# Mutational analysis of a nanobody designed against an actinomycete recombinase

The target was an actinomycete protein containing a resolvase/invertase-type recombinase catalytic domain.

Target sequence: MPSSEKEPAYGYLRLIDVPDDEVEVLEKQLREYAHAHNLRLLDIHHDRGRGLSVGQVVAMLQRGGIQHLVVPSLEHVSSHPIVRMVFCEAVYLDAGAEVHEVLGEQDQSEHSD

Starting nanobody sequence: AVQLQASGGGFVQPGGSLRLSCAASGFTSFIDAMGWFRQAPGKEREFVSAINRRTGRAYYADSVKGRFTISRDNSKNTVYLQMNSLRAEDTATYYCAAVKIDYGNLGDAEEYWGQGTQVTVSS

The predicted pose of the binder on its target:
């Protein structure tokens, strides 16, 4: 089967006080995004604690040979804008991976260079 | 652990310029990024600008793009915010921030804040 080679991806959800039916909605959104972007979503990590470390994320991606991490928004990583930016740059530099925001704020659509 | 000393605030007329400085001291070798937030009375603190210490990449809130420039001097552990074309809505207390990312637990990232410096743009 030579069909399109879907690149593997992992999902990440930070689930603090999130009802089960909302978790299912978020999971569906990640799967729909992956499908639309030709990604094979292999697993979704559910974090009900204080969050993953950058090192844990990098190790997870490297171990799986995964270059795509899919989240609903970067608020799942951190509420702090500076932490979000440092996280994405570290994932890129250390794991060679891109972070995708499925529900992303559309600030990235402006002409900023 | 880390102390941040902000300075450079003041009073300026619309269209004027100010340059803020923030010097870091203490255990600065672990700082991943530094930046600026601001808070006007009765409003939530909002992001203004940041610079990644490792990459040197600068980021700006949409409201300040093209008017503000963040820069760094690695030898002094200092960041600067050059604020041009100031407007009344830029009036706020400006806070310097530094971030250490905890590679053991991202949710425990350490934030350090300086005391604010007042910027007042006359109407």
């Amino acid at each position: 089967m030579p069909s399109s080679e879907k690149e593997p991806a992992y999902g990440y959800l930070r689930l603090i006080d999130v009802p089960d039916d909302e978790v299912e909605v978020l999971e569906k959104q990640l799967r729909e995004y992956a499908h639309a972007h030709n990604l094979r979503l292999l697993d979704i990590h559910h974090d009900r604690g204080r969050g993953l470390s950058v090192g844990q994320v990098v190790a997870m991606l490297q171990r799986g040979g995964i270059q795509h991490l899919v989240v609903p928004s970067l608020e799942h990583v951190s509420s702090h804008p500076i932490v979000r930016m440092v996280f994405c740059e570290a994932v890129y530099l250390d794991a060679g991976a891109e972070v995708h925001e499925v529900l992303g704020e559309q600030d990235q659509s402006e002409h900023s260079d | 652990a880390v102390q941040l000393q902000a300075s450079g605030g003041g009073f300026v007329q619309p269209g004027g310029s100010l340059r803020l400085s923030c010097a870091a001291s203490g255990f600065t070798s672990f700082i991943d990024a530094m930046g600026w937030f601001r808070q006007a009375p009765g409003k939530e603190r909002e992001f203004v600008s940041a610079i990644n210490r490792r990459t040197g990449r600068a980021y700006y809130a949409d409201s300040v793009k093209g008017r503000f420039t963040i820069s760094r001097d690695n030898s002094k552990n200092t960041v600067y915010l050059q604020m041009n074309s100031l407007r009344a809505e830029d009036t706020a207390t400006y806070y310097c921030a530094a971030v250490k990312i905890d590679y053991g637990n991202l949710g425990d990232a350490e934030e350090y804040w300086g005391q604010g410096t007042q910027v007042t743009v006359s109407s």

The site on the target comprised a largely hydrophobic helical surface from P81 to F87, flanked by H80 and the acidic E89, and a neighbouring segment from R50 to V54. In the starting nanobody, framework residues F37 and F47 covered the beginning of this helix, CDR2 surrounded target E89, and CDR3 reached between the helix and the neighbouring segment.

All structures and binding effects described here were computed, not measured. Numbering is sequential along each chain and follows no antibody scheme. Each variant was built on and compared with the best design so far, termed the baseline.

## 1. A50L

A50L scored below the starting design and was discarded. The CDR2 alanine had rested against target I82, whereas the leucine variant could not be placed reliably on the target. The larger side chain may not have fitted, but no dependable contacts were available to confirm this.

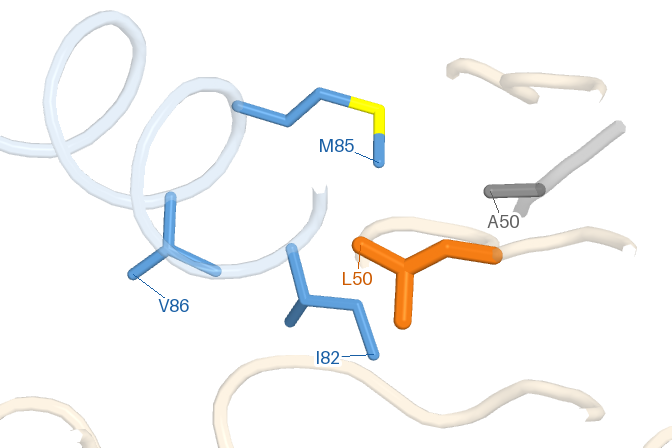
A50L, with the old side chain in gray, the new one in orange, and target I82, M85 and V86 in blue. Here and below, any dashes link polar atoms that lie close in one sampled model; the discussion ignores those that don't recur across predictions.

## 2. L106F

L106F left predicted affinity essentially unchanged and was not kept. The CDR3 leucine had contacted target S53, V54, V77 and F87 and formed a backbone hydrogen bond with target L52. Phenylalanine lost that bond and lay against target V54, V83, V86 and F87, so new helix packing may have offset the losses.

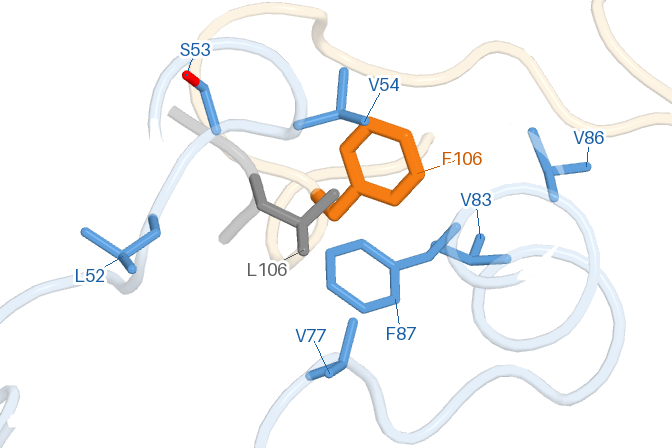
L106F among target L52, V54, V77, V83, V86 and F87.

## 3. I101L

The I101L variant scored level with the baseline, which stood. This CDR3 position kept its contact with target V86 and exchanged target V83 for V54, apparently an even trade between hydrophobic partners.

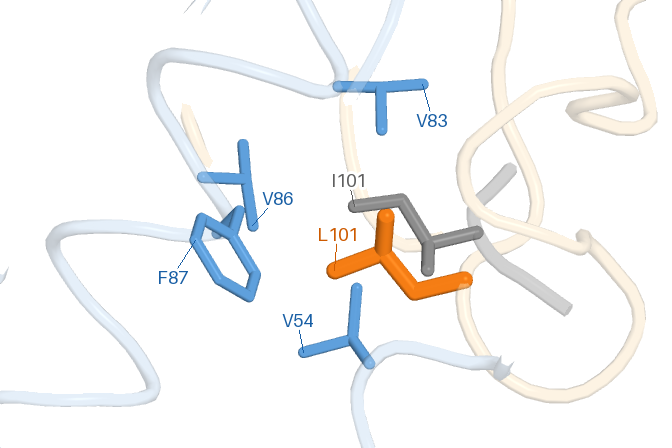
I101L beside target V54, V83, V86 and F87.

## 4. R57N+Y103N+D108N

R57N+Y103N+D108N was predicted to bind more tightly and became the baseline. In CDR2, N57 retained arginine's packing against target E89 and added a hydrogen bond to it, while nanobody T55 gained contact with target L93. In CDR3, position 103 lost a marginal contact with target S53, and both N105 and position 108 left target R50, breaking the D108 salt bridge. No single mutation could be credited.

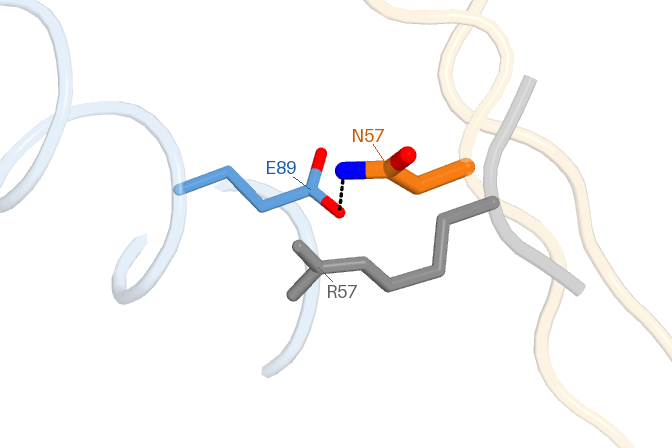
R57N beside target E89.

## 5. T55R+L106M+G107E

T55R+L106M+G107E was expected to reduce affinity and was rejected. R55 gave up threonine's hydrogen bond to target E89 and replaced nanobody R54 as the salt-bridge partner of target D94. M106 preserved much of leucine's packing but lost target Y12 and a hydrogen bond to target S78. E107 formed a salt bridge with target R14, which glycine had only grazed. The new charge pairs apparently did not compensate for the losses.

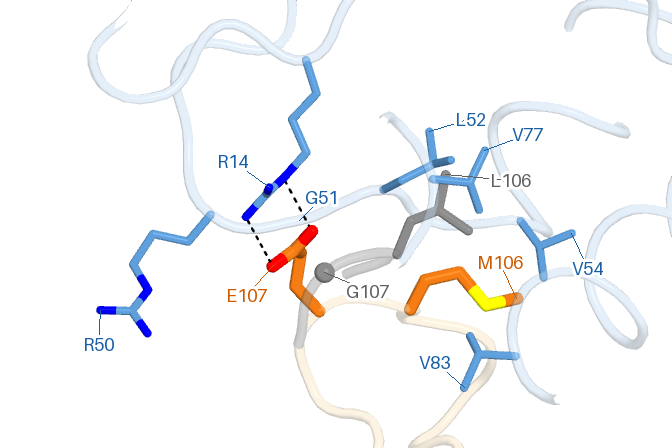
L106M+G107E near target R14, G51, L52, V54, V77 and V83.

## 6. R54D+N57Y+N103D

Weaker binding was predicted for R54D+N57Y+N103D, so the baseline remained. D54 lost arginine's salt bridge with target D94, and Y57 lay against target E89 and L93 without asparagine's hydrogen bond. D103 only brushed target S53. Added negative charge near an acidic surface plausibly contributed.

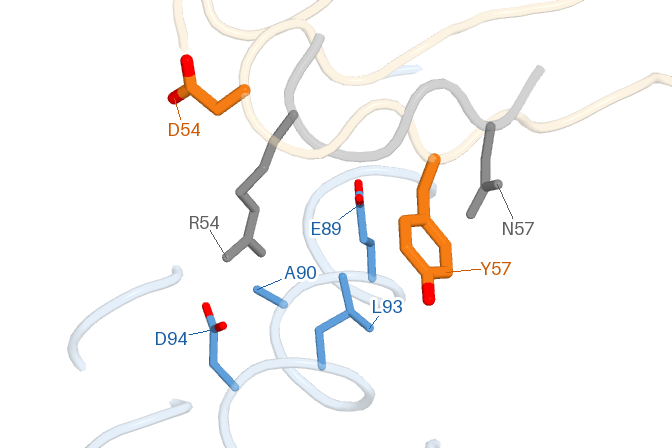
R54D+N57Y beside target E89, A90, L93 and D94.

## 7. Y59W+V99T+G104S

Y59W+V99T+G104S scored about the same as the baseline and was not adopted. In CDR2, W59 lost tyrosine's hydrogen bond to target E89 but extended its packing to target V86, perhaps in compensation. In CDR3, T99 met target I82 as valine had, and position 104 remained peripheral.

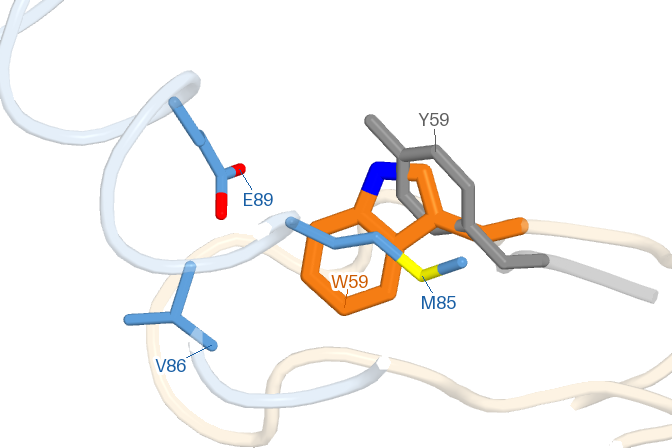
Y59W beside target M85, V86 and E89.

## 8. Y59V+V99L

With Y59V+V99L, predicted affinity hardly moved, and the baseline was retained. V59 still touched target M85 but no longer reached target E89, while L99 added target H80 to its contact with I82. The Y59 hydrogen bond therefore seemed dispensable in this setting.

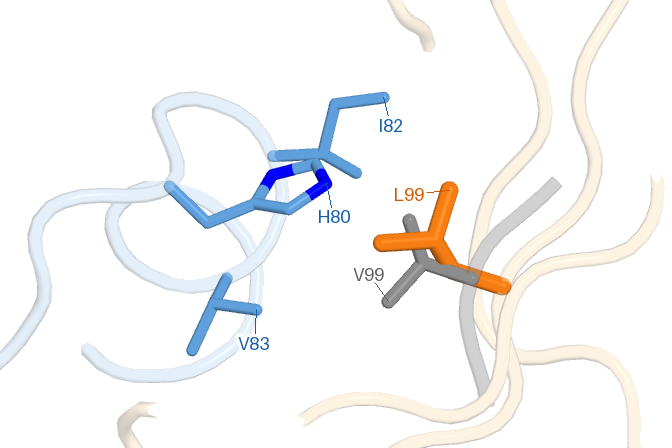
V99L beside target H80, I82 and V83.

## 9. F30S+G107Q

F30S+G107Q scored above the baseline and replaced it. Where glycine had scarcely reached target R14, Q107 lay against it and hydrogen-bonded to the backbone of target H76 and V77. Position 30, in CDR1, made no stable target contact as either residue. Although the new contacts belonged to glutamine, the two mutations' effects were not separated.

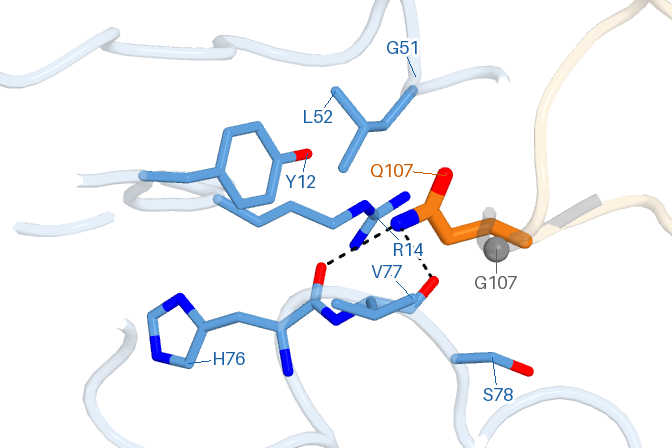
G107Q near target Y12, R14, H76, V77 and S78.

## 10. N103Y

N103Y was expected to enhance affinity and was carried forward. Asparagine had only skimmed target S53, whereas the restored tyrosine packed against target V54 and formed backbone-to-backbone hydrogen bonds with target V54 and G55. The ring probably helped seat CDR3 where the main chains could pair.

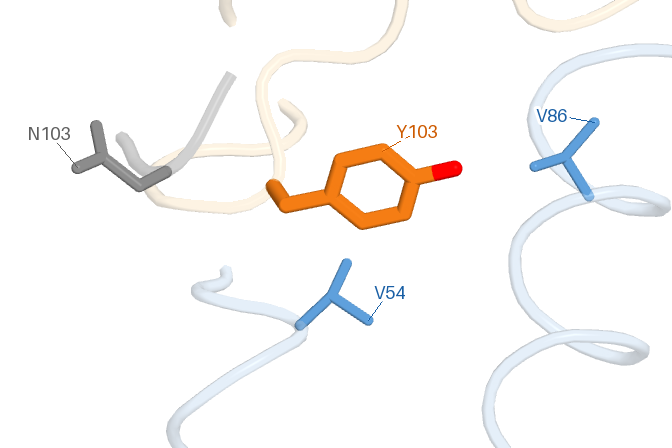
N103Y beside target V54 and V86.

## 11. I101H+Y103R

I101H+Y103R was predicted to bind more weakly and was set aside. H101 contacted target V54 instead of V83 and V86, and R103 lost tyrosine's packing and backbone hydrogen bonds. These more polar side chains presumably suited the valine-rich surface less well.

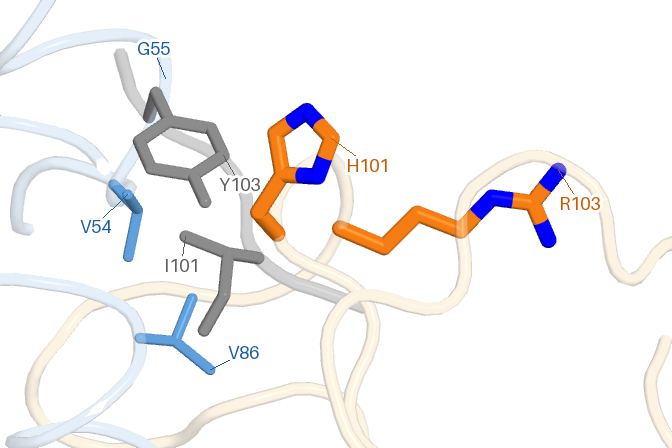
I101H+Y103R near target V54, G55 and V86, with the old nanobody superimposed on the new pose.

## 12. N52K+N57R+Y103T

The N52K+N57R+Y103T variant scored below the baseline and was dropped. Nanobody positions 52 and 57, along with the unchanged T55, lost their hydrogen bonds to target E89, despite the added positive charge. T103 kept the packing and backbone bond with target V54, though not the bond with target G55. Disruption of CDR2 seemed the likelier cause.

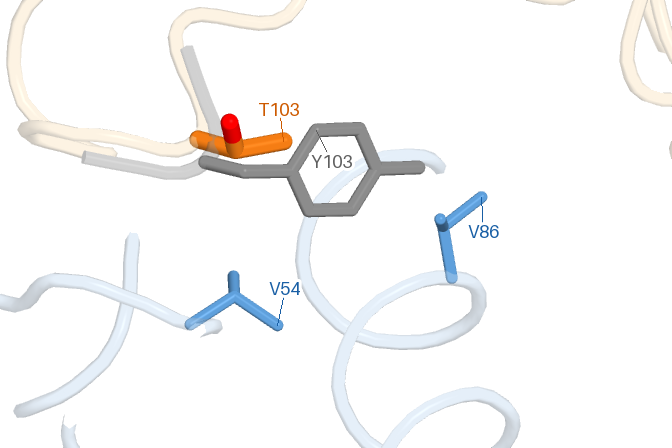
Y103T beside target V54 and V86.

## 13. A109S

Tighter binding was predicted for A109S, which entered the baseline. Alanine and serine at this CDR3 position both lay at the edge of contact with target V83, and nanobody Y103 lost its backbone bond with target G55. The contacts did not explain the gain.

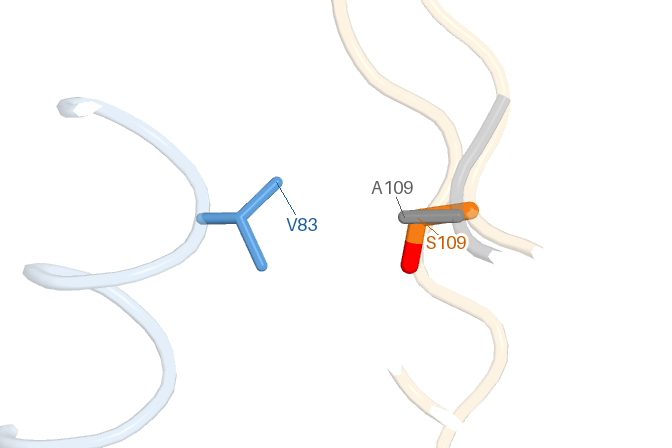
A109S near target V83.

## 14. Y103G+E111D

Y103G+E111D was expected to reduce affinity and was not retained. G103 lost both the packing and the backbone bond with target V54, whereas D111, also in CDR3, stayed against target H80 and added a hydrogen bond. Replacing the ring with flexible glycine may have loosened the loop.

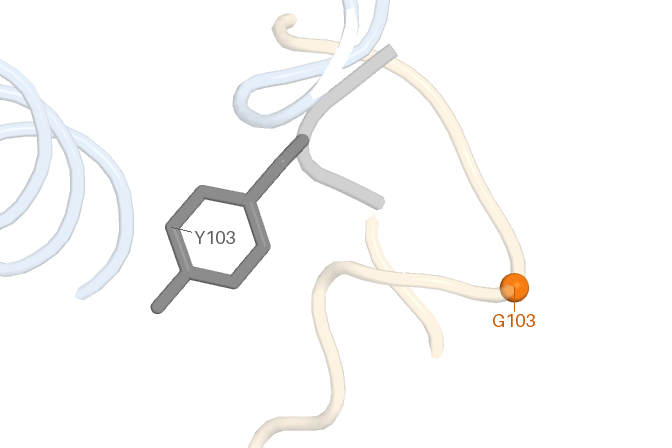
Y103G, with the old nanobody superimposed on the new pose and no target residue near enough to draw.

## 15. Q107G

Q107G scored on a par with the baseline, so glutamine stayed. Glycine gave up the contact with target R14 and the hydrogen bond to target V77 at no evident cost. These interactions thus appeared to contribute little here, cautioning against crediting variant 9 to glutamine alone.

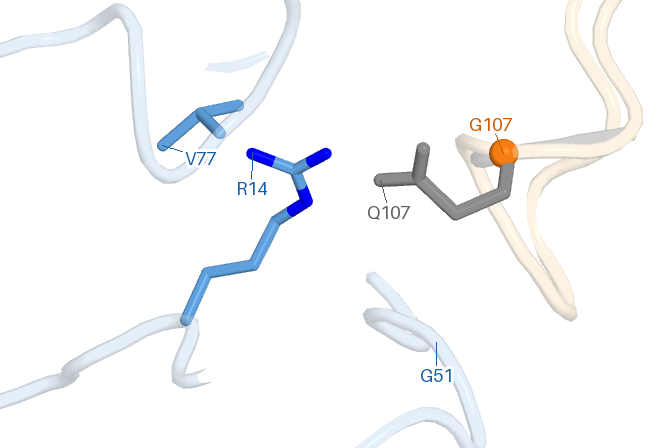
Q107G near target R14, G51 and V77.

## 16. K100I+N105D+Q107G

K100I+N105D+Q107G was predicted to bind far more weakly and was rejected. N105 had hydrogen-bonded to the backbone of target R50 and rested on target G51, but D105 made only glancing contacts. Position 100 had no stable target contact before or after, and G107 again lost glutamine's interactions. Because Q107G alone was neutral, the penalty probably involved the other mutations. Aspartate lacks asparagine's side-chain hydrogen-bond donor, although an effect of K100I on CDR3 shape could not be excluded.

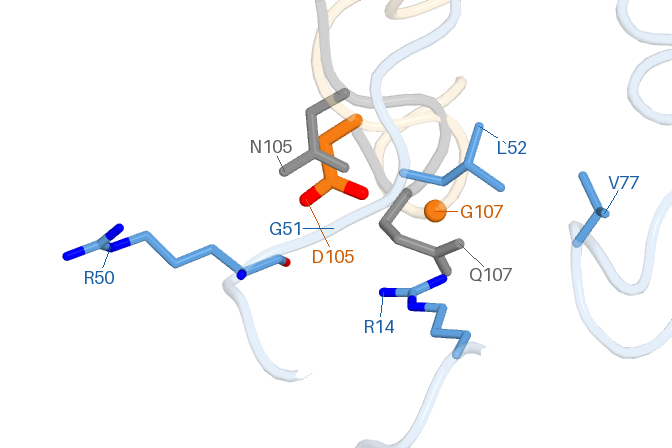
N105D+Q107G near target R14, R50, G51, L52 and V77.

## 17. N57R

N57R made no appreciable difference to predicted affinity, and asparagine was kept. Arginine replaced the hydrogen bond to target E89 with a salt bridge, apparently an equivalent interaction. By inference, N57R alone was unlikely to explain variant 12, and the gain in variant 4 may have owed more to D108N, which was never tested separately.

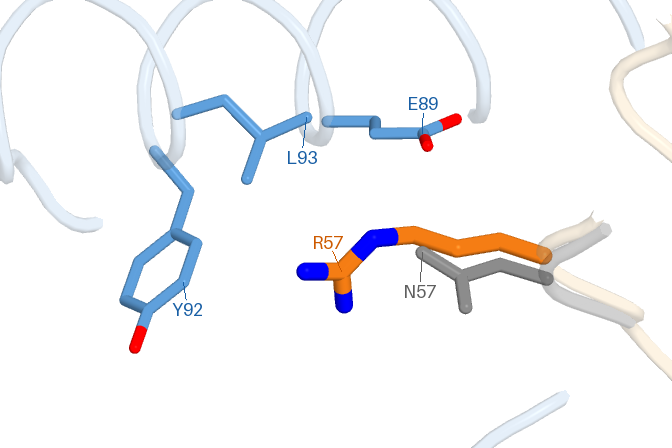
N57R beside target E89, Y92 and L93.

## 18. Y59T+L106F

Y59T+L106F scored below the baseline and was discarded. T59 still touched target M85, but both this position and nanobody N57 lost their hydrogen bonds to target E89. F106 kept the backbone bond with target L52 while trading packing on that residue for target V86. Since L106F had been neutral on an earlier baseline, erosion of the CDR2 network was a plausible, unproven explanation.

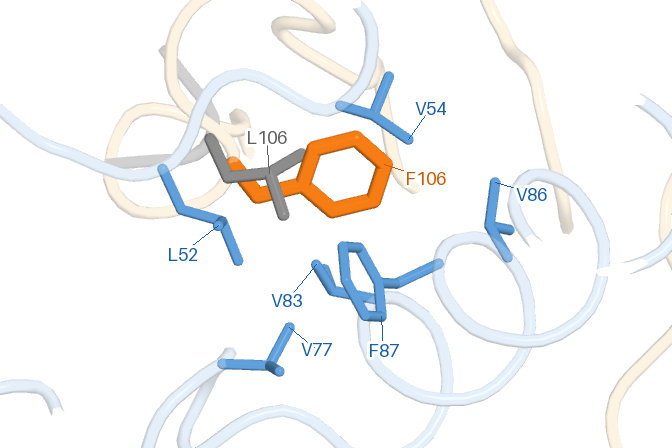
L106F among target L52, V54, V77, V83, V86 and F87.

## The best design and its interface

Variant 13 was the best design overall and scored far above the start, from which it differed by F30S+R57N+G107Q+D108N+A109S.

Final sequence: AVQLQASGGGFVQPGGSLRLSCAASGFTSSIDAMGWFRQAPGKEREFVSAINRRTGNAYYADSVKGRFTISRDNSKNTVYLQMNSLRAEDTATYYCAAVKIDYGNLQNSEEYWGQGTQVTVSS

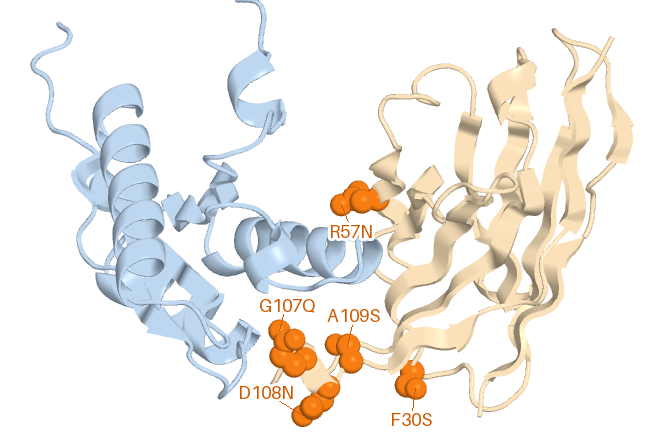
The final complex, with the target in pale blue, the nanobody in pale orange, and side chains differing from the start as orange spheres.

The predictions favored a binder that covered the target's helical surface with hydrophobic side chains, here F37, F47, A50, V99, I101 and L106. Around target E89, they favored hydrogen-bond donors, supplied by N52, T55, N57 and Y59, although arginine served equally at 57 and some combinations tolerated replacing Y59. Along target R50 to V54, they favored hydrogen bonds to the target backbone, with tyrosine at nanobody position 103, a neutral amide at 105 and a bulky hydrophobe at 106. Serine was preferred to alanine at 109 for reasons that remained unclear.

The clearest change to avoid was leucine in place of the small alanine at nanobody position 50. On the less direct evidence of combined mutations, the predictions also disfavored long basic side chains at 52 or 55, aspartate at 54 or 105, histidine at 101, and arginine or glycine at 103.